The target is a CcdB family protein from Sphingomonas sp. Its site is a patch of strands with adjoining loops and helical residues, which is approached here by an antibody Fv.

Target sequence: MAQFDAVKLRSGEFVVVLQSDLVDYLPTRLVAPLVPIDEAPSKVDRLNPIVTIDGRQYLIAVHLAATVPARQIGPTEMMLRDYDFMIKAALDILISGF

Starting Fv: VH: EVQLVESGGGLVQPKGSLKLSCAASGFIFSEYAMNWVRQAPGKGLEWVARINIAAWGYATYYADSVKDRFTISRDDSQSMLYLQMNNLKTEDTAMYYCVRRNKVLVADGFSYTFDYWGQGTLVTVSA VL: DIQMTQSTSSLSASLGDRVTISCRASQDISNDLNWYQQKPDGTVKVLIYYASNLHSGVPSRFSGSGSGTDYSLTISNLEQEDIATYFCQQVFEVPNTFGGGTKLEIK

This is the structural model for those sequences.
Amino acid sequence: MAQFDAVKLRSGEFVVVLQSDLVDYLPTRLVAPLVPIDEAPSKVDRLNPIVTIDGRQYLIAVHLAATVPARQIGPTEMMLRDYDFMIKAALDILISGF
Amino acid sequence: EVQLVESGGGLVQPKGSLKLSCAASGFIFSEYAMNWVRQAPGKGLEWVARINIAAWGYATYYADSVKDRFTISRDDSQSMLYLQMNNLKTEDTAMYYCVRRNKVLVADGFSYTFDYWGQGTLVTVSA
Amino acid sequence: DIQMTQSTSSLSASLGDRVTISCRASQDISNDLNWYQQKPDGTVKVLIYYASNLHSGVPSRFSGSGSGTDYSLTISNLEQEDIATYFCQQVFEVPNTFGGGTKLEIK
């Protein structure tokens, strides 16, 4: 499972993996929810990148990042590596304020 | 004291509709994913549906046996869980339980329990 | 979907006995296995979570074991209040399916 993959957790949640591949030996993964744009609350500008997966738009709720057990990570639905700078920028806002 | 109180069960004819309610108290309702579980007379437990919390976009999940006929919803401001049941079948006859899903720490991260169950509300689908 | 099988649907035992209830999953569920007690009045309580962890307030005569696909609930020193139906449940993946239940009766 690679960083910035969109996956469905075995418990059913749709997420993007934020965890670096360099620390994939840990029993947990840092993830952020993928929320369909039509079901999302108000967007928080640069904190909530919008991505397209199979023709549907999703908001990445970076401010709601959480850890999940690695055993819960299901098959990759889509690789979001093309959005890597956008997602990292959102994380930097959360961690550093800019 | 965690309490879950179901209501809205009753007798209904096939192809009819019914809406179940569950009033929650004694905990911060908005922090927990909620489920419906049913038990047909003399049978085992069957998971029916789940609705997640706002942090997960209120995502919903359904058993194949009820998909497209049942709709789970919640109102966090009133601490209420709902199950709208449409196009009812005799196979839907059961006691319906409102159930809280709890997240618990375990050796390998965390896991889940269905830790509090209501008393149930009976739905009978009969001609 | 993951099927949960409790091969024994009914079990009779004497007070003070040690009983074991089995549960098998159709695939590896990584210890995401819970046990529930349903009393004759319909009240349901969680006993064991994550295969072997005792839920708060549950008597220590209850224990859980197993891994992979095979799991067990053990009740030592059986008491009258243990008359109930016992269900296993996997919480590894949705749908979170239950076993068919094992009804325990006292001789």

Residues are numbered sequentially along each chain, not by an antibody convention. All structures and all shifts in binding are computed, not measured.

At the start, heavy-chain CDR-H2 lies over target Glu13, Val15 and Pro33, and CDR-H3 runs along target Thr67 to Arg71. The light chain meets target Arg10 and Arg71 with acidic side chains. Each candidate is made from the best design so far, called the parent, and compared with it.

Our model suggests that heavy-chain N52G together with heavy-chain F110L hinders recognition of the target. In the parent, Asn52 of CDR-H2 hydrogen-bonds to target Glu13, while Phe110 of CDR-H3 rests on target Thr67, Val68 and Pro69. The candidate cannot be placed reliably on the target, so its contacts are unknown, and neither change can be singled out. Both are dropped.

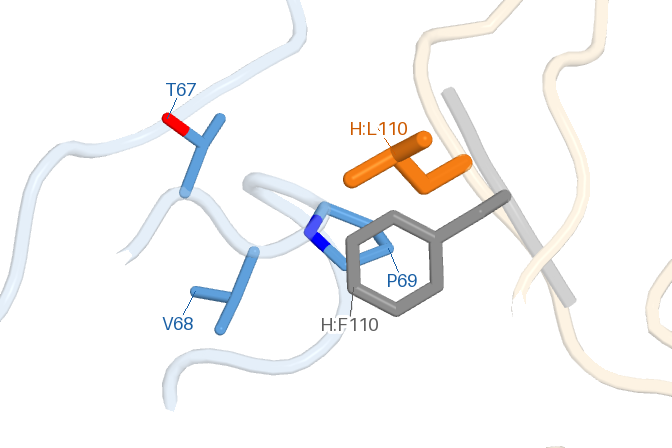
Heavy-chain F110L, with the old side chain in gray, the new one in orange and target Thr67, Val68 and Pro69 in blue. Throughout, dashed lines are the polar contacts of just the one model drawn; the discussion ignores those that don't recur across predictions.

With heavy-chain F110W, the predicted hold on the target is essentially unchanged. Tryptophan keeps the backbone hydrogen bond to target Arg71 and still covers Thr67 and Pro69, though no longer Val68. The larger ring seems to fit without adding anything, and phenylalanine stays.

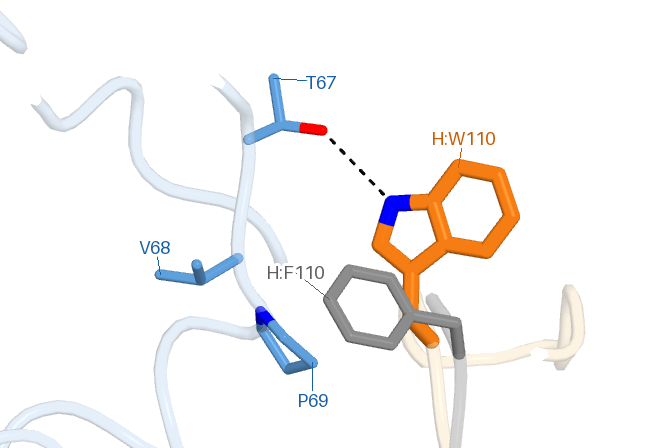
Heavy-chain F110W beside target Thr67, Val68 and Pro69.

In the light-chain V94I candidate, computed recognition improves over the parent. Either side chain at this CDR-L3 position leans on target Ser11, while the backbone hydrogen-bonds to that of target Arg10. Isoleucine's extra carbon may fill the space more snugly, although the contacts show no clear cause. The gain comes even as heavy-chain Asp108 loses its salt bridge to target Arg71. This candidate becomes the parent.

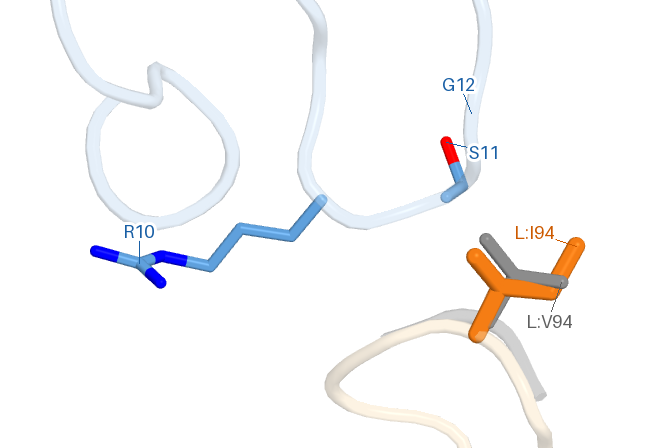
Light-chain V94I beside target Arg10, Ser11 and Gly12.

Carrying heavy-chain Y112W, the modelled complex appears about as stable as the parent's. The CDR-H3 tyrosine only grazes target Ser11 and Glu13, whereas tryptophan settles against target Pro69 and Gln72, and the salt bridge from heavy-chain Asp108 to target Arg71 returns. The added contacts bring no evident benefit, and the change is not kept.

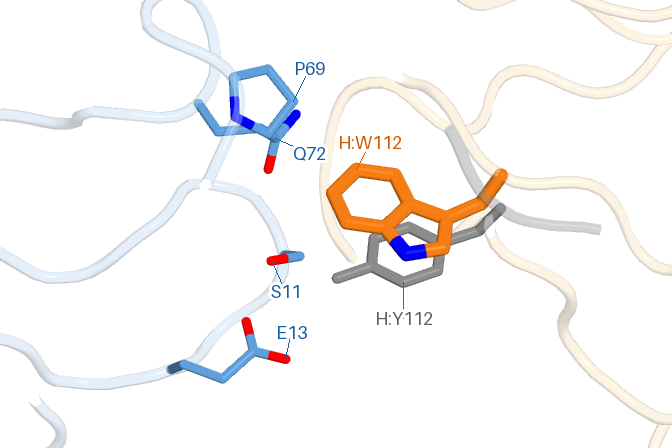
Heavy-chain Y112W with target Ser11, Glu13, Pro69 and Gln72.

For heavy-chain D108Q combined with light-chain F92D, the binding prediction is a loss relative to the parent. In CDR-H3, glutamine makes a backbone hydrogen bond to target Arg71, which the aspartate only brushes. In CDR-L3, the new aspartate retains phenylalanine's contact with target Arg10 and its backbone bond to target Gln72, and adds a salt bridge to Arg10. Losing the aromatic ring or the charge near target Arg71 may outweigh these new bonds. Neither change is retained.

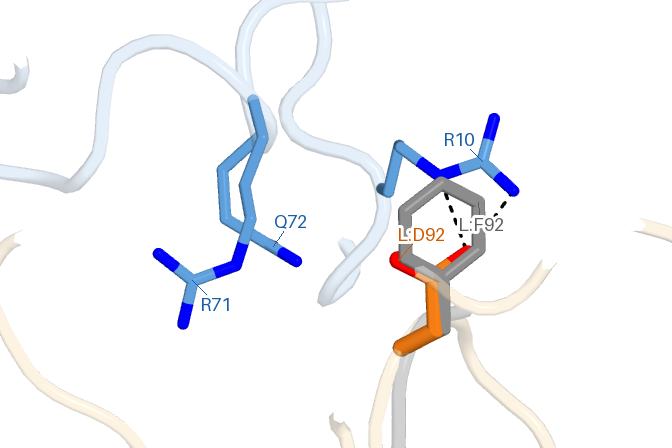
Light-chain F92D with target Arg10, Arg71 and Gln72.

When heavy-chain A107G and light-chain E93S are applied, contact with the target is expected to weaken. Position 107 in CDR-H3 has no lasting contact in either form. In CDR-L3, serine still touches target Arg10 but cannot form glutamate's salt bridge. That loss is a plausible cause, though glycine may also make its loop floppier. New contacts from heavy-chain Lys103, Asp108 and Phe110 to target Thr67, Pro27 and Thr28, respectively, do not compensate, and the parent stands.

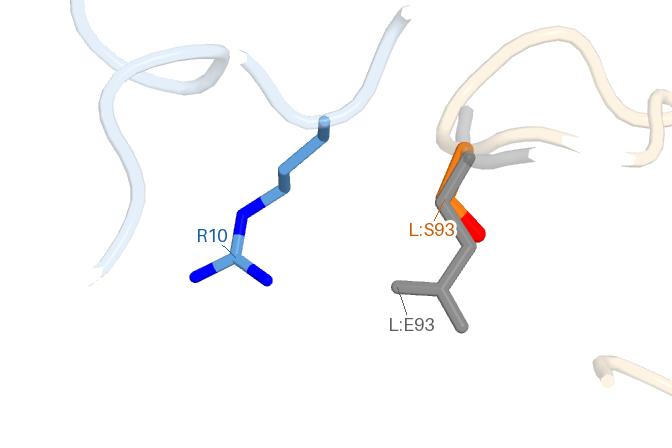
Light-chain E93S next to target Arg10.

Our model suggests that heavy-chain W56Y paired with light-chain S30Y enhances recognition. In CDR-H2, tyrosine stays against target Glu13 and Pro33 while giving up Val15. In CDR-L1, a serine that scarcely reaches target Arg71 becomes a ring lying against it, and light-chain Phe92 now meets that arginine too. Aromatic faces suit arginine's flat, charged end, which could explain the gain, but the two changes are not tested separately. Both pass into the new parent.

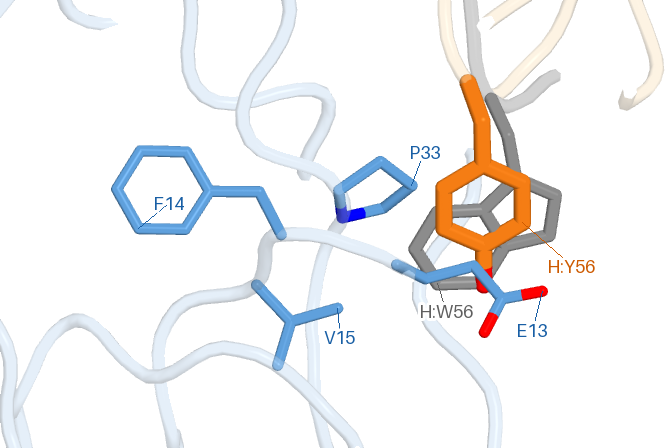
Heavy-chain W56Y with target Glu13, Phe14, Val15 and Pro33.

With heavy-chain G57K, the modelled hold on the target loosens. The CDR-H2 glycine sits at the fringe of target Val35 and Glu39. Lysine stretches across target Val35 and Pro36 and hydrogen-bonds to the Pro36 backbone. These contacts do not explain the loss; perhaps the loop needs a backbone shape that comes easily to glycine. The change is discarded.

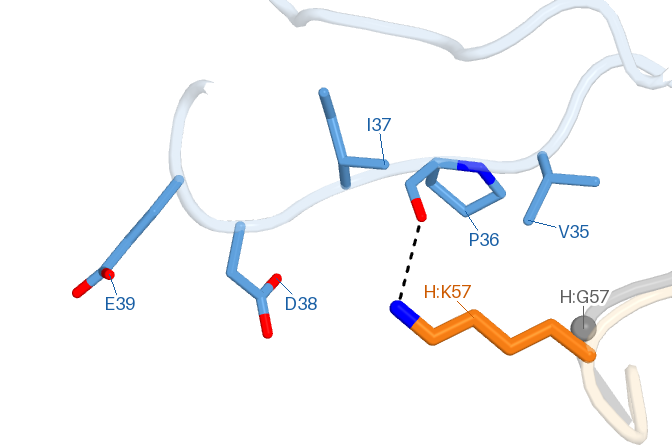
Heavy-chain G57K alongside target Val35 through Glu39.

In the light-chain I94L candidate, predicted recognition roughly equals the parent's. Leucine preserves the backbone bond to target Arg10 and the contact with Ser11, and heavy-chain Phe110 picks up target Thr67. The two isomers appear to serve equally well here, so isoleucine remains.

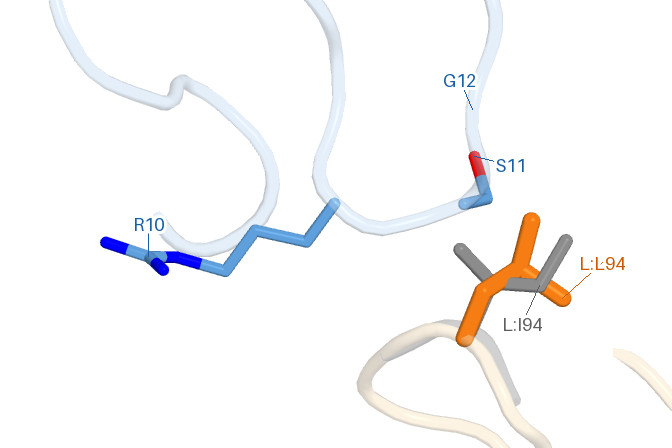
Light-chain I94L beside target Arg10, Ser11 and Gly12.

Carrying light-chain D32Q and F92Q, the computed complex appears far less stable than the parent's. Gln32 in CDR-L1 still touches target Arg71, but aspartate's salt bridge is gone. Gln92 keeps the backbone bond to target Gln72 and bonds to the Arg71 backbone, yet gives up the ring's packing against target Arg10 and Arg71. Heavy-chain Phe110 also slips off target Pro69. Removing both charge and aromatic cover from target Arg71 probably accounts for the large loss, in unknown shares. The pair is rejected.

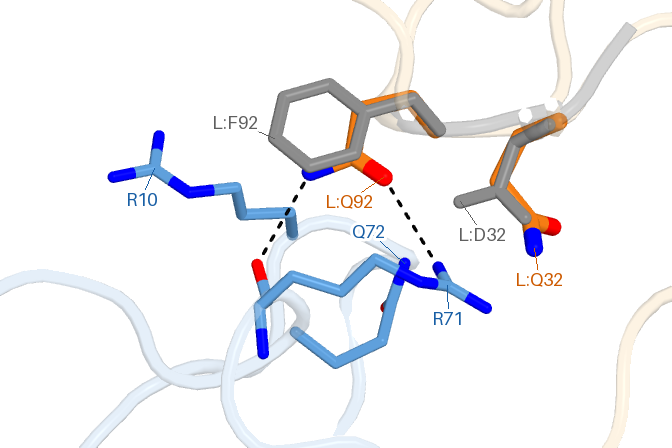
Light-chain F92Q and D32Q with target Arg10, Arg71 and Gln72.

For heavy-chain A55W, computed binding falls below that of the parent. This CDR-H2 alanine lightly touches target Pro33, Val35 and Leu64, while tryptophan presses against target Pro41, His63 and Leu64. The cause is not apparent from the contacts, though accommodating so much bulk may strain the loop. Alanine stays.

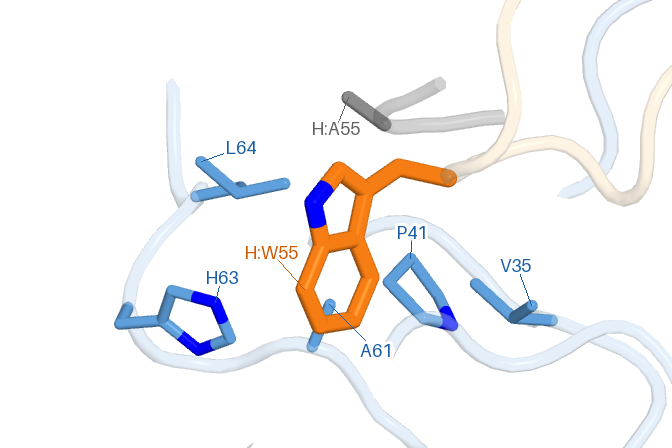
Heavy-chain A55W among target Val35, Pro41, Ala61, His63 and Leu64.

When heavy-chain Y56L is applied, contact with the target is predicted to weaken greatly. Leucine reaches target Pro33 but no longer Glu13. Tryptophan and tyrosine each span both residues, suggesting that this surface calls for a broad, flat ring and that hydrophobicity alone is not enough. Tyrosine is retained.

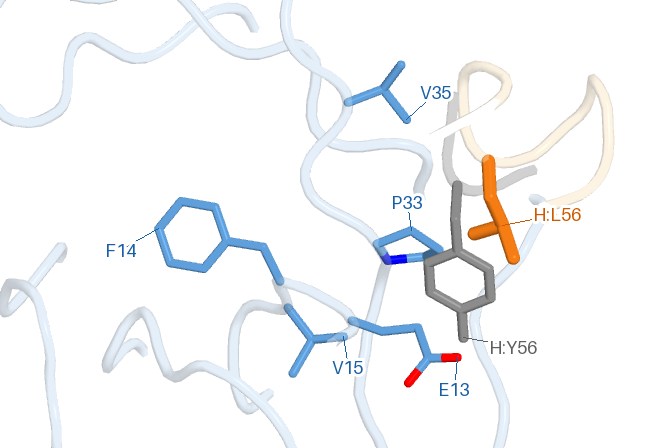
Heavy-chain Y56L with target Glu13, Phe14, Val15, Pro33 and Val35.

Our model suggests that heavy-chain R50Q has little effect on recognition. The CDR-H2 arginine hydrogen-bonds to the backbone of target Ser11, which the shorter glutamine hardly reaches. That bond seems to be worth little on balance. The parent is kept.

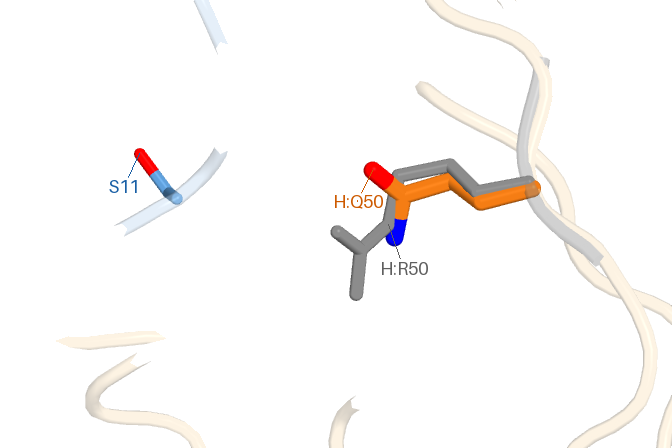
Heavy-chain R50Q next to target Ser11.

With heavy-chain R50G and F110R, the expected hold on the target stays about the same. Gly50 makes no persistent contact, while Arg110 loses the ring's contact with target Pro69 but keeps the backbone bond to target Arg71. Unless the changes offset each other, neither original side chain is essential. This casts some suspicion on N52G in the earlier pairing with F110L, without proving it responsible. Neither R50G nor F110R is adopted.

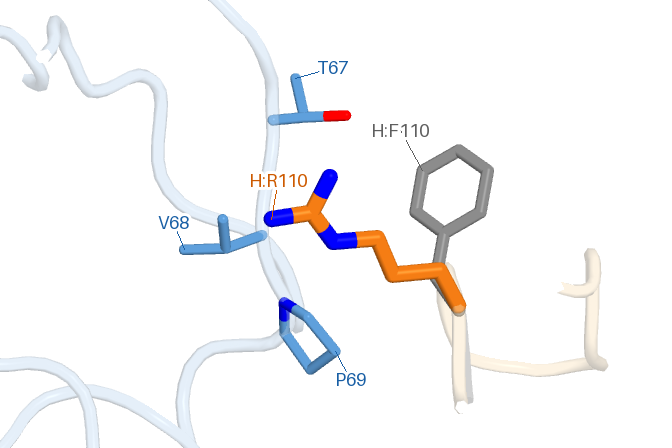
Heavy-chain F110R beside target Thr67, Val68 and Pro69.

In the heavy-chain S111L candidate, modelled recognition is on a par with the parent. The CDR-H3 serine skims target Arg71, and leucine finds no stable partner. Its neighbour Phe110 gains contact with target Thr67 and loses its backbone bond to target Arg71, apparently an even trade. Serine remains.

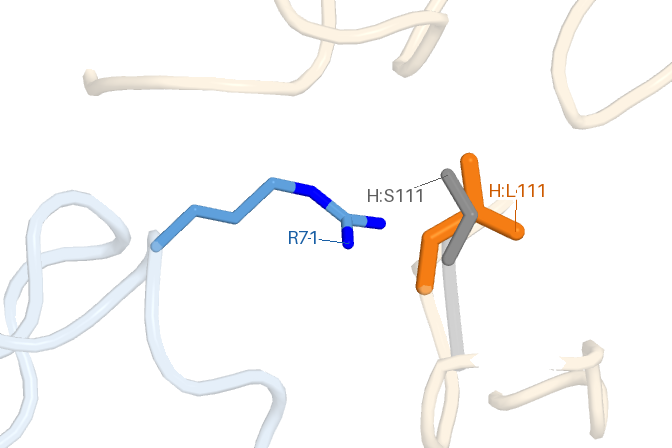
Heavy-chain S111L near target Arg71.

Carrying heavy-chain V106L, the predicted complex appears more stable than the parent's. Both side chains at this CDR-H3 position make only glancing contact with target Arg71, so the contacts leave the gain unexplained. An effect on the loop's own shape is one possibility. This candidate becomes the parent.

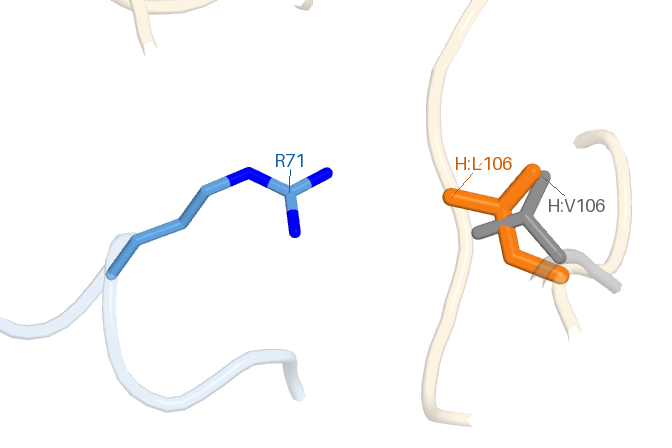
Heavy-chain V106L near target Arg71.

For heavy-chain G57K on this new parent, the binding prediction is a loss. As before, lysine replaces glycine's faint contacts with target Val35 and Glu39 by lying over Val35 and Pro36 and bonding to the Pro36 backbone. Light-chain Glu93 also gains packing against target Arg10. The same outcome in two parents supports a preference for glycine over lysine here, and the change is dropped.

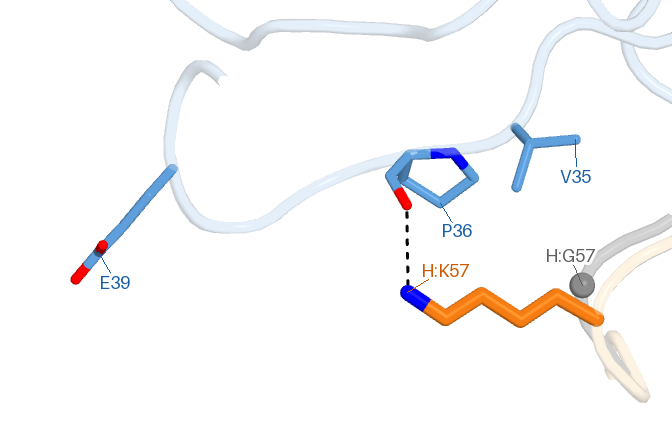
Heavy-chain G57K with target Val35, Pro36 and Glu39.

The best design carries light-chain S30Y and V94I with heavy-chain W56Y and V106L. It is predicted to bind far better than the starting Fv, and its interface is modelled with confidence.

Final Fv: VH: EVQLVESGGGLVQPKGSLKLSCAASGFIFSEYAMNWVRQAPGKGLEWVARINIAAYGYATYYADSVKDRFTISRDDSQSMLYLQMNNLKTEDTAMYYCVRRNKVLLADGFSYTFDYWGQGTLVTVSA VL: DIQMTQSTSSLSASLGDRVTISCRASQDIYNDLNWYQQKPDGTVKVLIYYASNLHSGVPSRFSGSGSGTDYSLTISNLEQEDIATYFCQQVFEIPNTFGGGTKLEIK

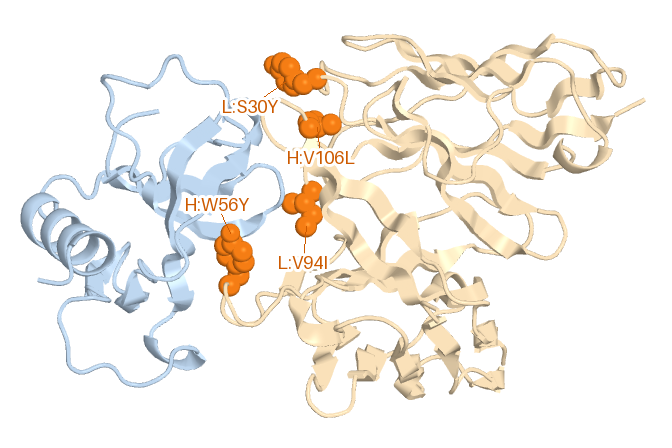
The whole final complex, with the target in pale blue, the binder in pale orange and the side chains that differ from the start as orange spheres.

The predictions favor a binder that meets target Arg10 and Arg71 with both acids and aromatic rings. Light-chain Glu93 and Asp32 supply the respective salt bridges, Phe92 lies against both arginines, and Tyr30 flanks target Arg71, although the evidence for each comes from paired changes. Over target Glu13 and Pro33, they favor an aromatic ring at heavy-chain position 56. Heavy-chain Asn52 and Arg101 give that glutamate polar partners, but neither is tested alone. Isoleucine or leucine is preferred to valine at light-chain position 94, and leucine to valine at heavy-chain position 106.

Heavy-chain positions 50, 110, 111 and 112 accept some changes without predicted benefit. The changes to avoid are leucine at heavy-chain position 56, tryptophan and lysine in place of the small heavy-chain Ala55 and Gly57, respectively, and combinations that strip light-chain acids or rings from around the target arginines. On this surface, extra contacts alone are a poor guide to stronger predicted binding.